# Substitutions in a nanobody against a Zunongwangia Cro/C1-type protein

The starting design is a 115-residue nanobody with no reliably predicted way of sitting on its target, a Cro/C1-type helix-turn-helix DNA-binding domain-containing protein from Zunongwangia. All structures and binding effects here come from evaluating computer-built interfaces, and none is measured.

Target, possibly one domain of the full protein: MEEKAIDHIKLRTSLALNKLLLQSKLYKDLDFDDTIKFAKSYSKISTNADLRKATVSDNFNAKSNVRFSTLISIVEGMGFTLVEFAEVYNSIKKTEIDQFAKGLQKKNK

Starting nanobody: QVQLVESGGGLVQAGGSLRLSCAASGFNVYLYNIAWYRQAPGKEREWVAAIAPFNDYTKYADSVKGRFTISRDNAKNTVYLQMNSLKPEDTAVYYCYVLVEEEYWGQGTQVTVSA

In silico complex, binder last:
């Protein structure tokens, strides 16, 4: 796989994670069903997934190639399934990836 | 282009029922938290109900619990608000809402409940 194609995969993965996190932040907990616990911050995800916060942050900012086990841990740590992640991932258009990449450049100076 | 179009509002007597529809385009209602808000004259817009992405978990404001039901039809890309046992205090413009990359609101549909 070419390096440029890998960069697009990292960006698309990160964007999918950010879309899930945004929805988690909007969704109020259903307290009477403790089997579904949505994490709304990198800190909570890192606790739920038993990962360092920096590892979680790097995945949301497309800074590293992530192991599949780490990706699954983050997705489940947010309260979603791999299938749900994949549906979001597949919904992403190239224009969204480009726009997301521009936003990351602004945040990184 | 994200669009939300509400319909189904109208005039109804207290104790009656209405079903509101929010037809969505530009995004898949299955993938997003979708909410209903309402605004009565001279009051702030207030949250009414929400449905979670991917599943059928729902939440309601205390003032409507047991009377209103939010649901979604993924095939029609539409969200519904079934309103039963309507009261005059439910009179408001009802809006559907989604946050994709930014906030989107429908134009609203008027619900008027007469005594």
């Amino acid at each position: 796989m070419e390096e440029k194609a890998i960069d697009h995969i990292k960006l698309r993965t990160s964007l999918a994670l950010n879309k899930l996190l945004l929805q988690s932040k909007l969704y109020k907990d259903l307290d009477f069903d403790d089997t579904i616990k949505f994490a709304k911050s990198y800190s909570k995800i890192s606790t739920n997934a038993d990962l360092r916060k920096a590892t979680v942050s790097d995945n949301f900012n497309a800074k590293s190639n992530v192991r599949f086990s780490t990706l699954i841990s983050i997705v489940e740590g947010m309260g979603f399934t791999l299938v749900e992640f994949a549906e979001v991932y597949n919904s992403i258009k190239k224009t969204e990836i480009d726009q997301f990449a521009k936003g990351l450049q602004k945040k990184n100076k | 282009q994200v669009q939300l179009v509400e319909s189904g509002g109208g005039l109804v007597q207290a104790g009656g029922s209405l079903r509101l529809s929010c037809a969505a385009s530009g995004f898949n209602v299955y993938l997003y938290n979708i909410a209903w808000y309402r605004q009565a004259p001279g009051k702030e817009r207030e949250w009414v109900a929400a449905i979670a992405p991917f599943n059928d978990y729902t939440k309601y404001a205390d003032s409507v619990k047991g009377r209103f039901t939010i649901s979604r039809d993924n095939a029609k890309n539409t969200v519904y608000l079934q309103m039963n046992s309507l009261k005059p205090e439910d009179t408001a413009v009802y809006y559907c809402y989604v946050l994709v990359e930014e906030e989107y609101w429908g134009q609203g549909t008027q619900v008027t409940v007469s005594a």

Numbering is sequential along each chain, with no antibody scheme. Each design is made from the running best and compared with it.

## Design 1: Y57L and K59E

In the binder's CDR2, Y57L trades a ring for a branched chain and K59E reverses a charge. Neither original residue has known contacts. The pair is predicted to weaken binding. Placement stays uncertain, so no contact explains why.

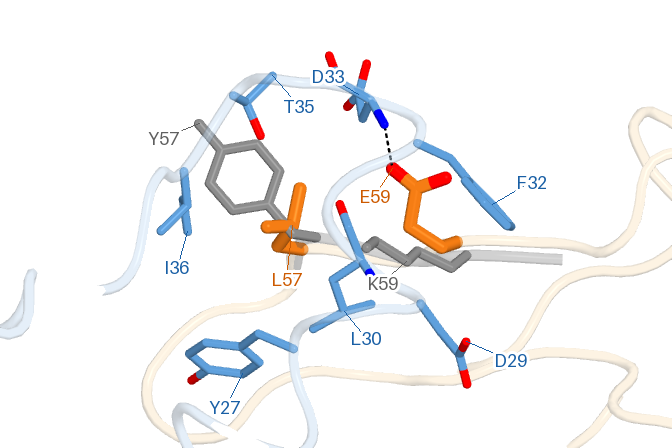
K59E and Y57L with target Y27, D29, L30 and F32, showing old side chains in gray, new ones in orange and target residues in blue. Dashes in these pictures mark polar contacts in a single prediction; some don't hold up in repeat predictions, and the text doesn't count them.

## Design 2: F54K and L99H

These substitutions put polar side chains at hydrophobic positions in CDR2 and CDR3, both without established partners. Predicted binding strength seems lower than for the running best. Losing nonpolar surface could matter, but the docking is unresolved and either substitution might be responsible.

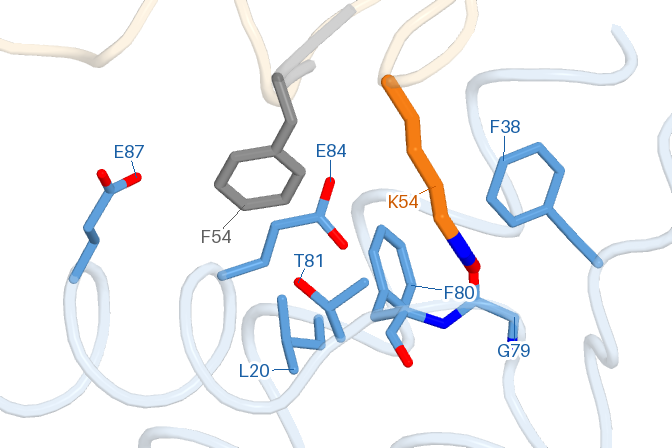
F54K with target L20, F80, E84 and E87.

## Design 3: L31S

Binder L31 in CDR1, whose contacts are unknown, becomes a small, polar serine. The change seems to hurt predicted binding. No dependable arrangement emerges, though the result suggests that leucine's size or hydrophobicity is useful.

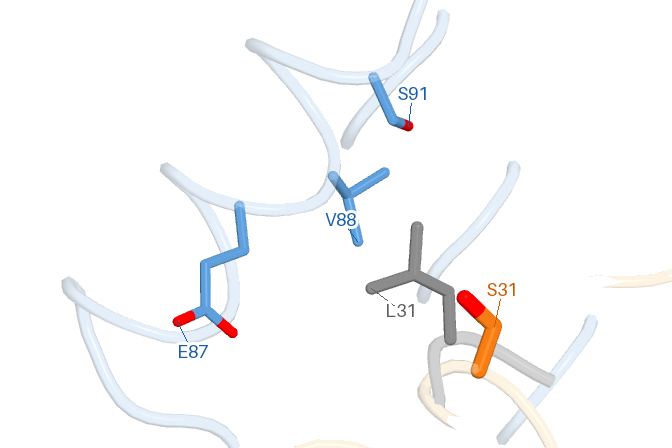
L31S with target E87, V88 and S91.

## Design 4: Y30L, L31F and L99R

Y30L and L31F move the aromatic ring one place along CDR1, while L99R adds a charge to CDR3. None of the old residues has a defined partner. Together they weaken modelled binding. The complex remains ill-defined, and their effects cannot be separated.

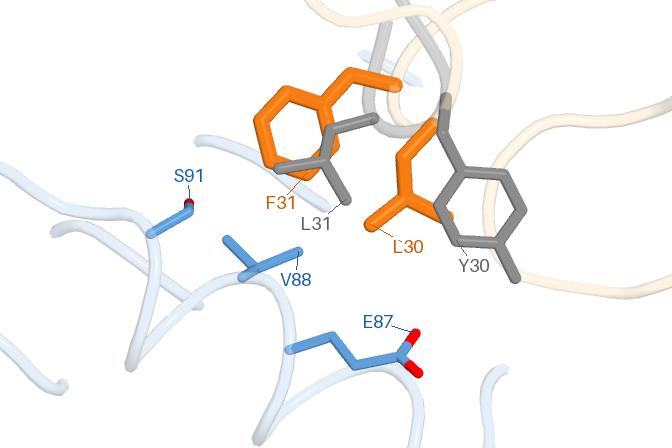
L31F and Y30L with target E87, V88 and S91.

## Design 5: K59Y

Binder K59, still without assigned contacts, becomes tyrosine. Computed binding strength falls below that of the running best. With no trustworthy geometry, I can only infer that lysine's charge or flexibility may be worth having, which would also fit K59E.

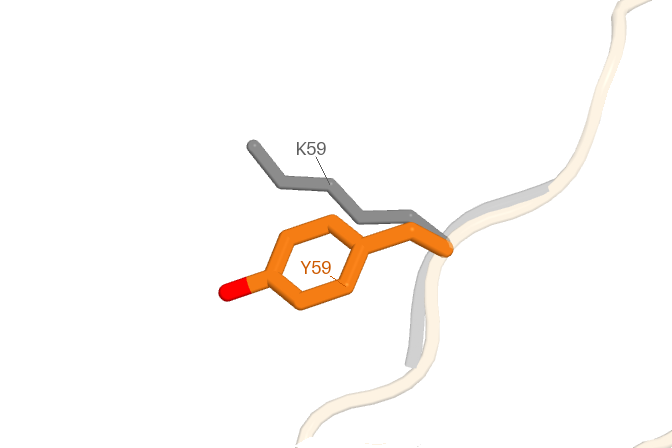
K59Y with the old binder laid onto the new pose and no target residue near enough to draw.

## Design 6: Y30N, Y57M and K59F

Two tyrosines, in CDR1 and CDR2, lose their rings, and the CDR2 lysine becomes phenylalanine. What the originals touch is unknown. The combination seems to hurt in the prediction. Docking is still uncertain, although every replacement of binder K59 so far has appeared in a poorer design.

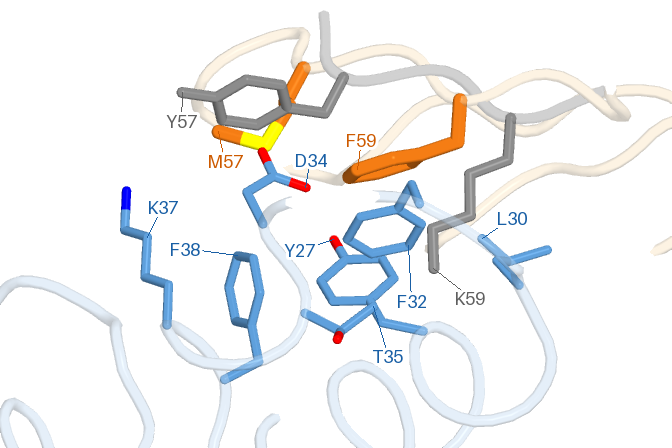
K59F and Y57M with target Y27, L30, F32 and F38.

## Design 7: Y32F

This removes just the hydroxyl from binder Y32 in CDR1, which has no identified partner. Y32F is predicted to weaken binding. A lost hydrogen bond is a reasonable guess, but the placement is too doubtful to confirm one.

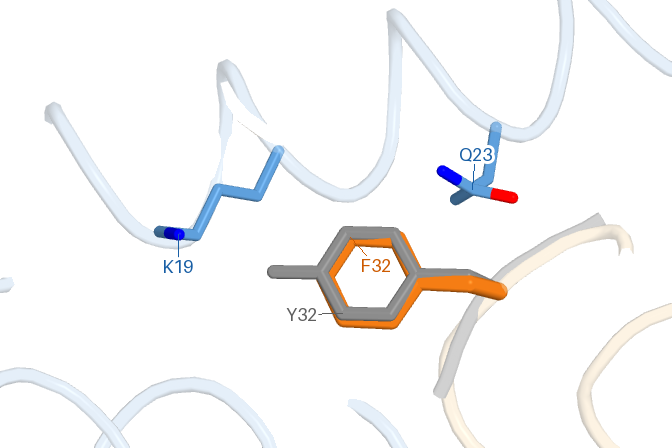
Y32F with target K19 and Q23.

## Design 8: L99F

Binder L99 in CDR3, with its contacts undetermined, becomes a larger hydrophobic residue. Expected binding strength is lower than for the running best. The variant finds no clear seat on the target, but shape may matter here as well as hydrophobicity.

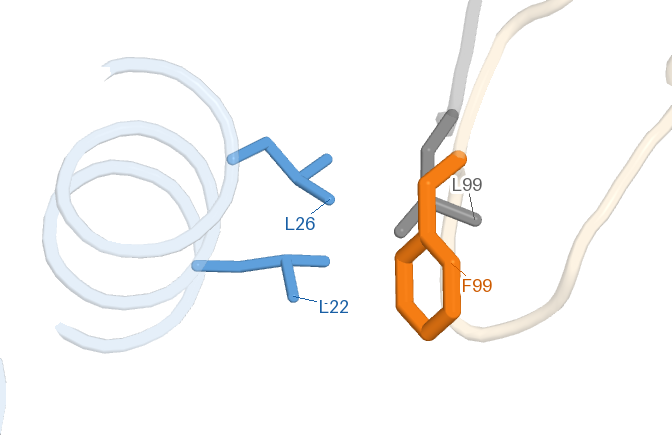
L99F with target L22 and L26.

## Design 9: Y32L and F54L

Leucine replaces an aromatic residue in both CDR1 and CDR2, neither with mapped contacts. The change seems to hurt modelled binding. No credible interface appears. Binder Y32 again loses its hydroxyl, so the result need not come from F54L.

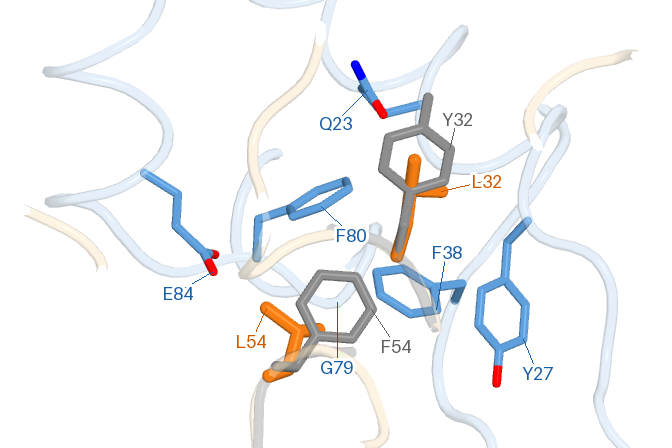
F54L and Y32L with target Q23, Y27, F80 and E84, the old binder laid onto the new pose.

## Design 10: I51L, Y97L and L99F

I51L alters the branching of a CDR2 side chain, Y97L removes a ring at the base of CDR3, and L99F returns. The old contacts are unknown. The trio weakens predicted binding. Its orientation is unresolved, and since L99F is unfavorable alone, this says little about the other two.

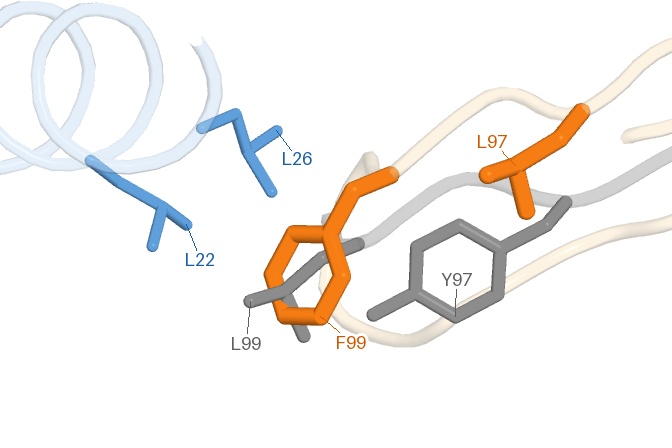
L99F and Y97L with target L22 and L26.

## Design 11: L31Y

Binder L31, with no established partner, now becomes a bulky tyrosine. Binding strength is computed to be lower than for the running best, again without a reliable placement. Together with L31S, this hints at a preference for a medium-sized hydrophobic side chain.

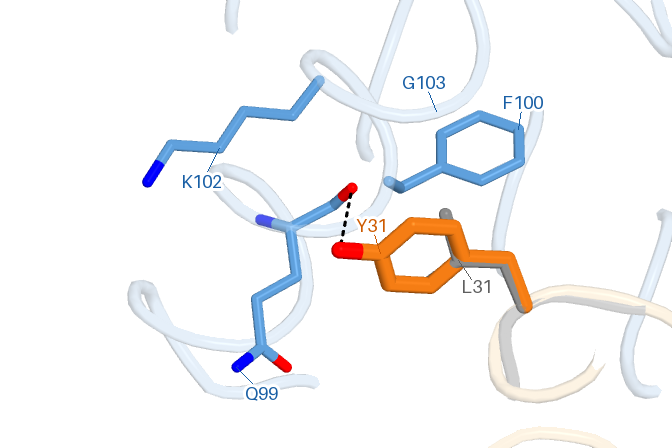
L31Y with target Q99, F100, K102 and G103, the old binder laid onto the new pose.

## Design 12: N33T and E101D

N33T puts a branched, hydroxyl-bearing residue in CDR1, and E101D shortens an acidic side chain in CDR3. Neither original has defined contacts. The change seems to help predicted binding, and both substitutions are carried forward.

The nanobody now has an interpretable position. Binder T33 hydrogen-bonds to target Q23 through its own backbone, also bonds to the backbone of Q23, and rests against target L26 and Y27. Threonine offers both a hydroxyl and a methyl group, which plausibly suits this partly polar, partly hydrophobic helix face. Binder D101 has no consistent partner, so N33T is the easier explanation, but it is not tested alone.

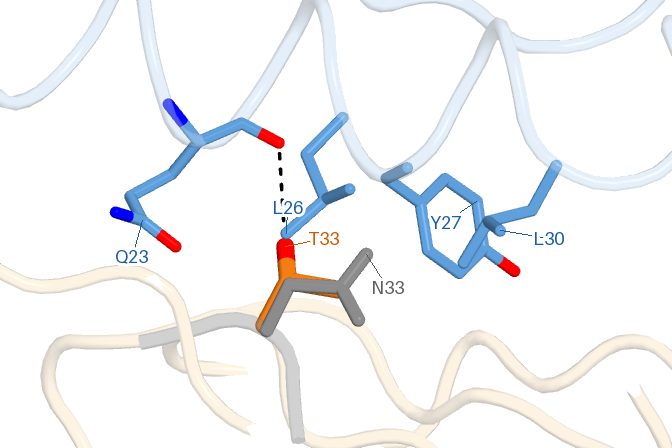
N33T with target Q23, L26, Y27 and L30.

## Design 13: I51L

Binder I51 in CDR2 only grazes target Y27. I51L leaves predicted binding essentially unchanged and is not kept.

Leucine grazes the same ring, suggesting that this side chain contributes little directly. Hydrogen bonds from the binder T58 backbone to target Y27 and from binder K59 to the target K28 backbone disappear, without a clear overall cost.

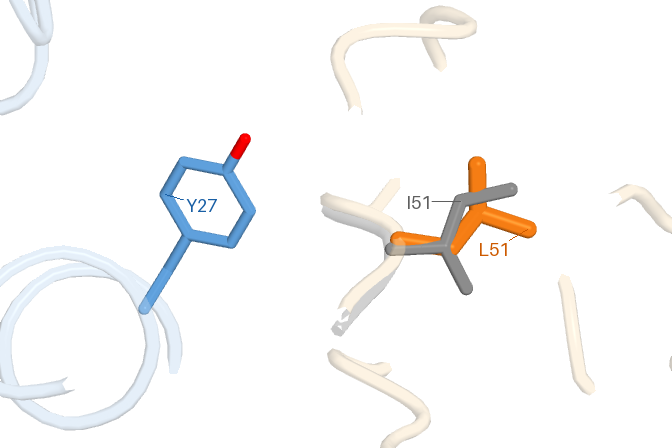
I51L with target Y27.

## Design 14: A50E

Binder A50 in CDR2 lies against target Y27, and A50E makes it longer and negatively charged. Modelled binding strength seems lower than for the running best.

The nanobody no longer docks reliably. Glutamate probably needs more room than the ring allows, and burying a carboxylate without a partner is costly.

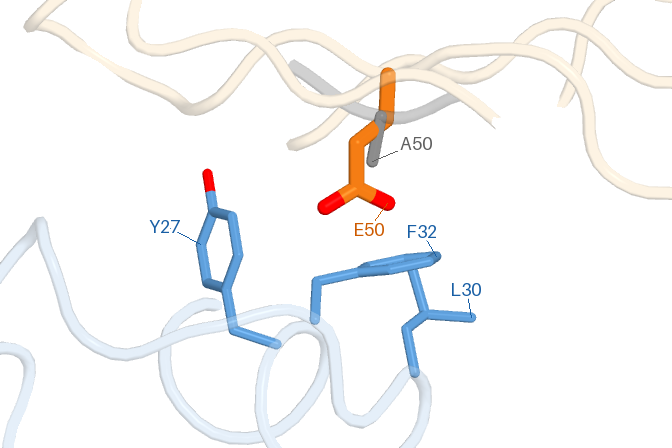
A50E with target Y27, L30 and F32.

## Design 15: Y30R

Binder Y30 in CDR1 leans against target E87, and arginine now takes its place. The change seems to help computed binding, making this the running best.

Binder R30 keeps that contact and adds a salt bridge to E87. Charge pairing is the likely benefit, and it is something the earlier leucine and asparagine could not offer. Binder F54 also gains contact with target E87. Meanwhile, binder A52 loses target F38, and binder Y57 loses target K37 and F38, so those contacts appear dispensable.

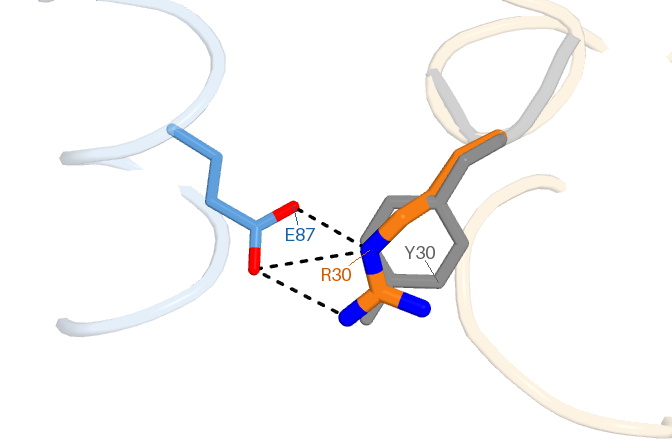
Y30R with target E87.

## Design 16: P53Q, Y57D and T58S

All three substitutions lie in CDR2. Binder P53 brushes target Q23 and F80, binder Y57 brushes target Y27, and binder T58 bonds to Y27 through its backbone. Together the substitutions are predicted to strengthen binding, and all are carried forward.

Binder Q53 hydrogen-bonds to the backbone of target L20 and fits more closely against target Q23 and F80. Glutamine has a reach and a hydrogen-bond donor that proline lacks. Binder D57 remains marginal, and S58 keeps the backbone bond. The contacts point toward P53Q, although this combination cannot establish its share.

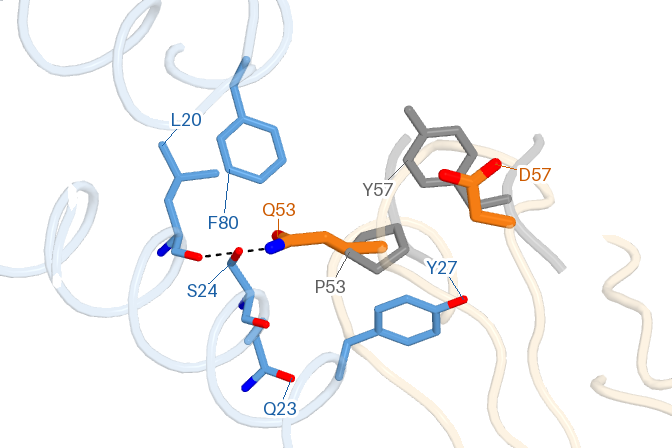
P53Q and Y57D with target L20, Q23, Y27 and F80.

## Design 17: Y32F, A52V and D101E

Binder Y32 in CDR1 hydrogen-bonds to target K19 and lies against Q23. Binder A52 in CDR2 touches target Y27, while D101 in CDR3 has no regular partner. With Y32F, A52V and D101E, predicted binding strength is far lower than for the running best.

The nanobody moves on the target. Its F32 retains target Q23 but cannot bond to K19, which may also explain why Y32F fares poorly alone. Binder V52 touches target Y27 and F32, and binder E101 sits near the like-charged target E96.

Binder T33 and Q53 lose their bonds to the target backbone, and binder A50 leaves target Y27. A new bond from binder Q53 to target Y27 and a contact between binder K59 and target F32 apparently do not compensate. The missing hydroxyl, added bulk and charge repulsion could all contribute.

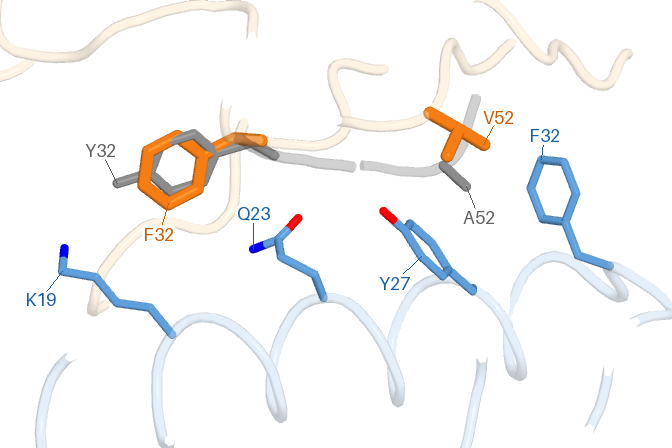
Y32F and A52V with target K19, Q23, Y27 and F32.

## Design 18: L31V, Q53Y and F54Y

Binder L31 in CDR1 touches target V88. In CDR2, binder Q53 bonds to the target L20 backbone and contacts Q23 and F80, while binder F54 nestles among target L20, F80, E84, E87 and V88. The L31V, Q53Y and F54Y changes seem to hurt predicted binding badly.

No reliable placement survives. Valine may fall short of target V88, tyrosine at 53 may be too bulky to make glutamine's bond, and a hydroxyl at 54 may crowd a snug site. None of these effects is isolated.

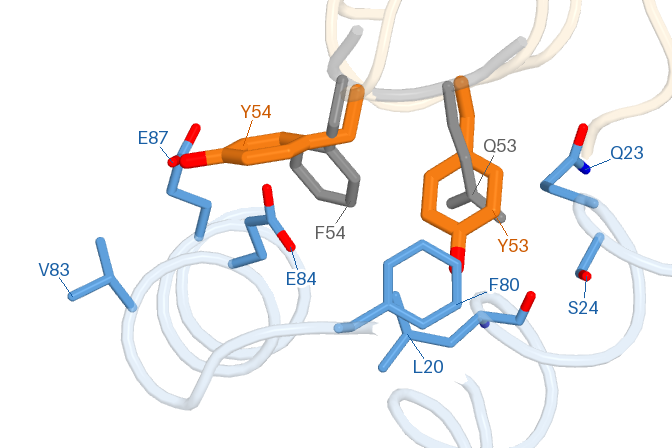
Q53Y and F54Y with target L20, Q23, F80 and E84, the variant laid onto the earlier design's pose.

## The resulting nanobody

The overall best is design 16, carrying Y30R, N33T, P53Q, Y57D, T58S and E101D. It is predicted to bind far better than the start, with moderate confidence in the modelled interface.

Final sequence: QVQLVESGGGLVQAGGSLRLSCAASGFNVRLYTIAWYRQAPGKEREWVAAIAQFNDDSKYADSVKGRFTISRDNAKNTVYLQMNSLKPEDTAVYYCYVLVDEEYWGQGTQVTVSA

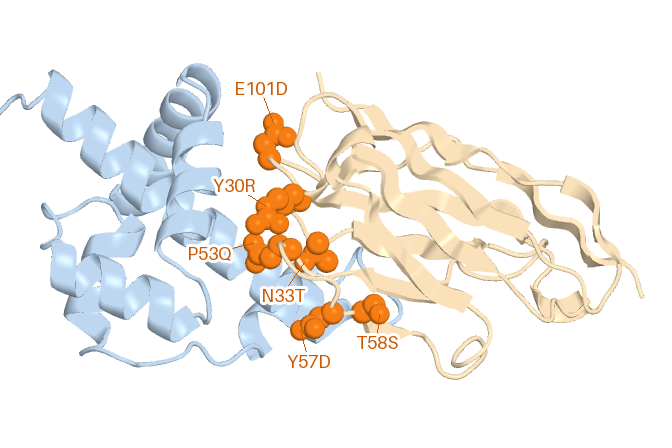
The whole final complex, with the target pale blue, the binder pale orange and side chains that differ from the start as orange spheres.

## What this target wants from a binder

The predictions favor a binder that covers the target helix running from K19 to L30 and reaches across to F80, E84, E87 and V88.

Along that helix, they favor well-placed hydrogen bonds: binder Y32 to target K19, T33 to target Q23, and Q53 to the target L20 backbone. Around target Y27, small side chains fit at binder positions 50 and 52. Binder S58 bonds to Y27 through its backbone, and K59 bonds to the backbone of target Y27 and K28.

Hydrophobic contacts complete the helix face. Binder L99 meets target L22 and L26 while its backbone bonds to Q23, and framework W47 lies against target L30 and D31. On the neighboring patch, the predictions favor phenylalanine at binder position 54, leucine at 31 against target V88, and arginine at 30 to pair with target E87.

They disfavor glutamate at binder position 50, removing the Y32 hydroxyl, and the replacements tried for L31, K59 and L99. Evidence against changing A52, Q53 or F54, or restoring glutamate at 101, is less direct because it comes only from combined substitutions.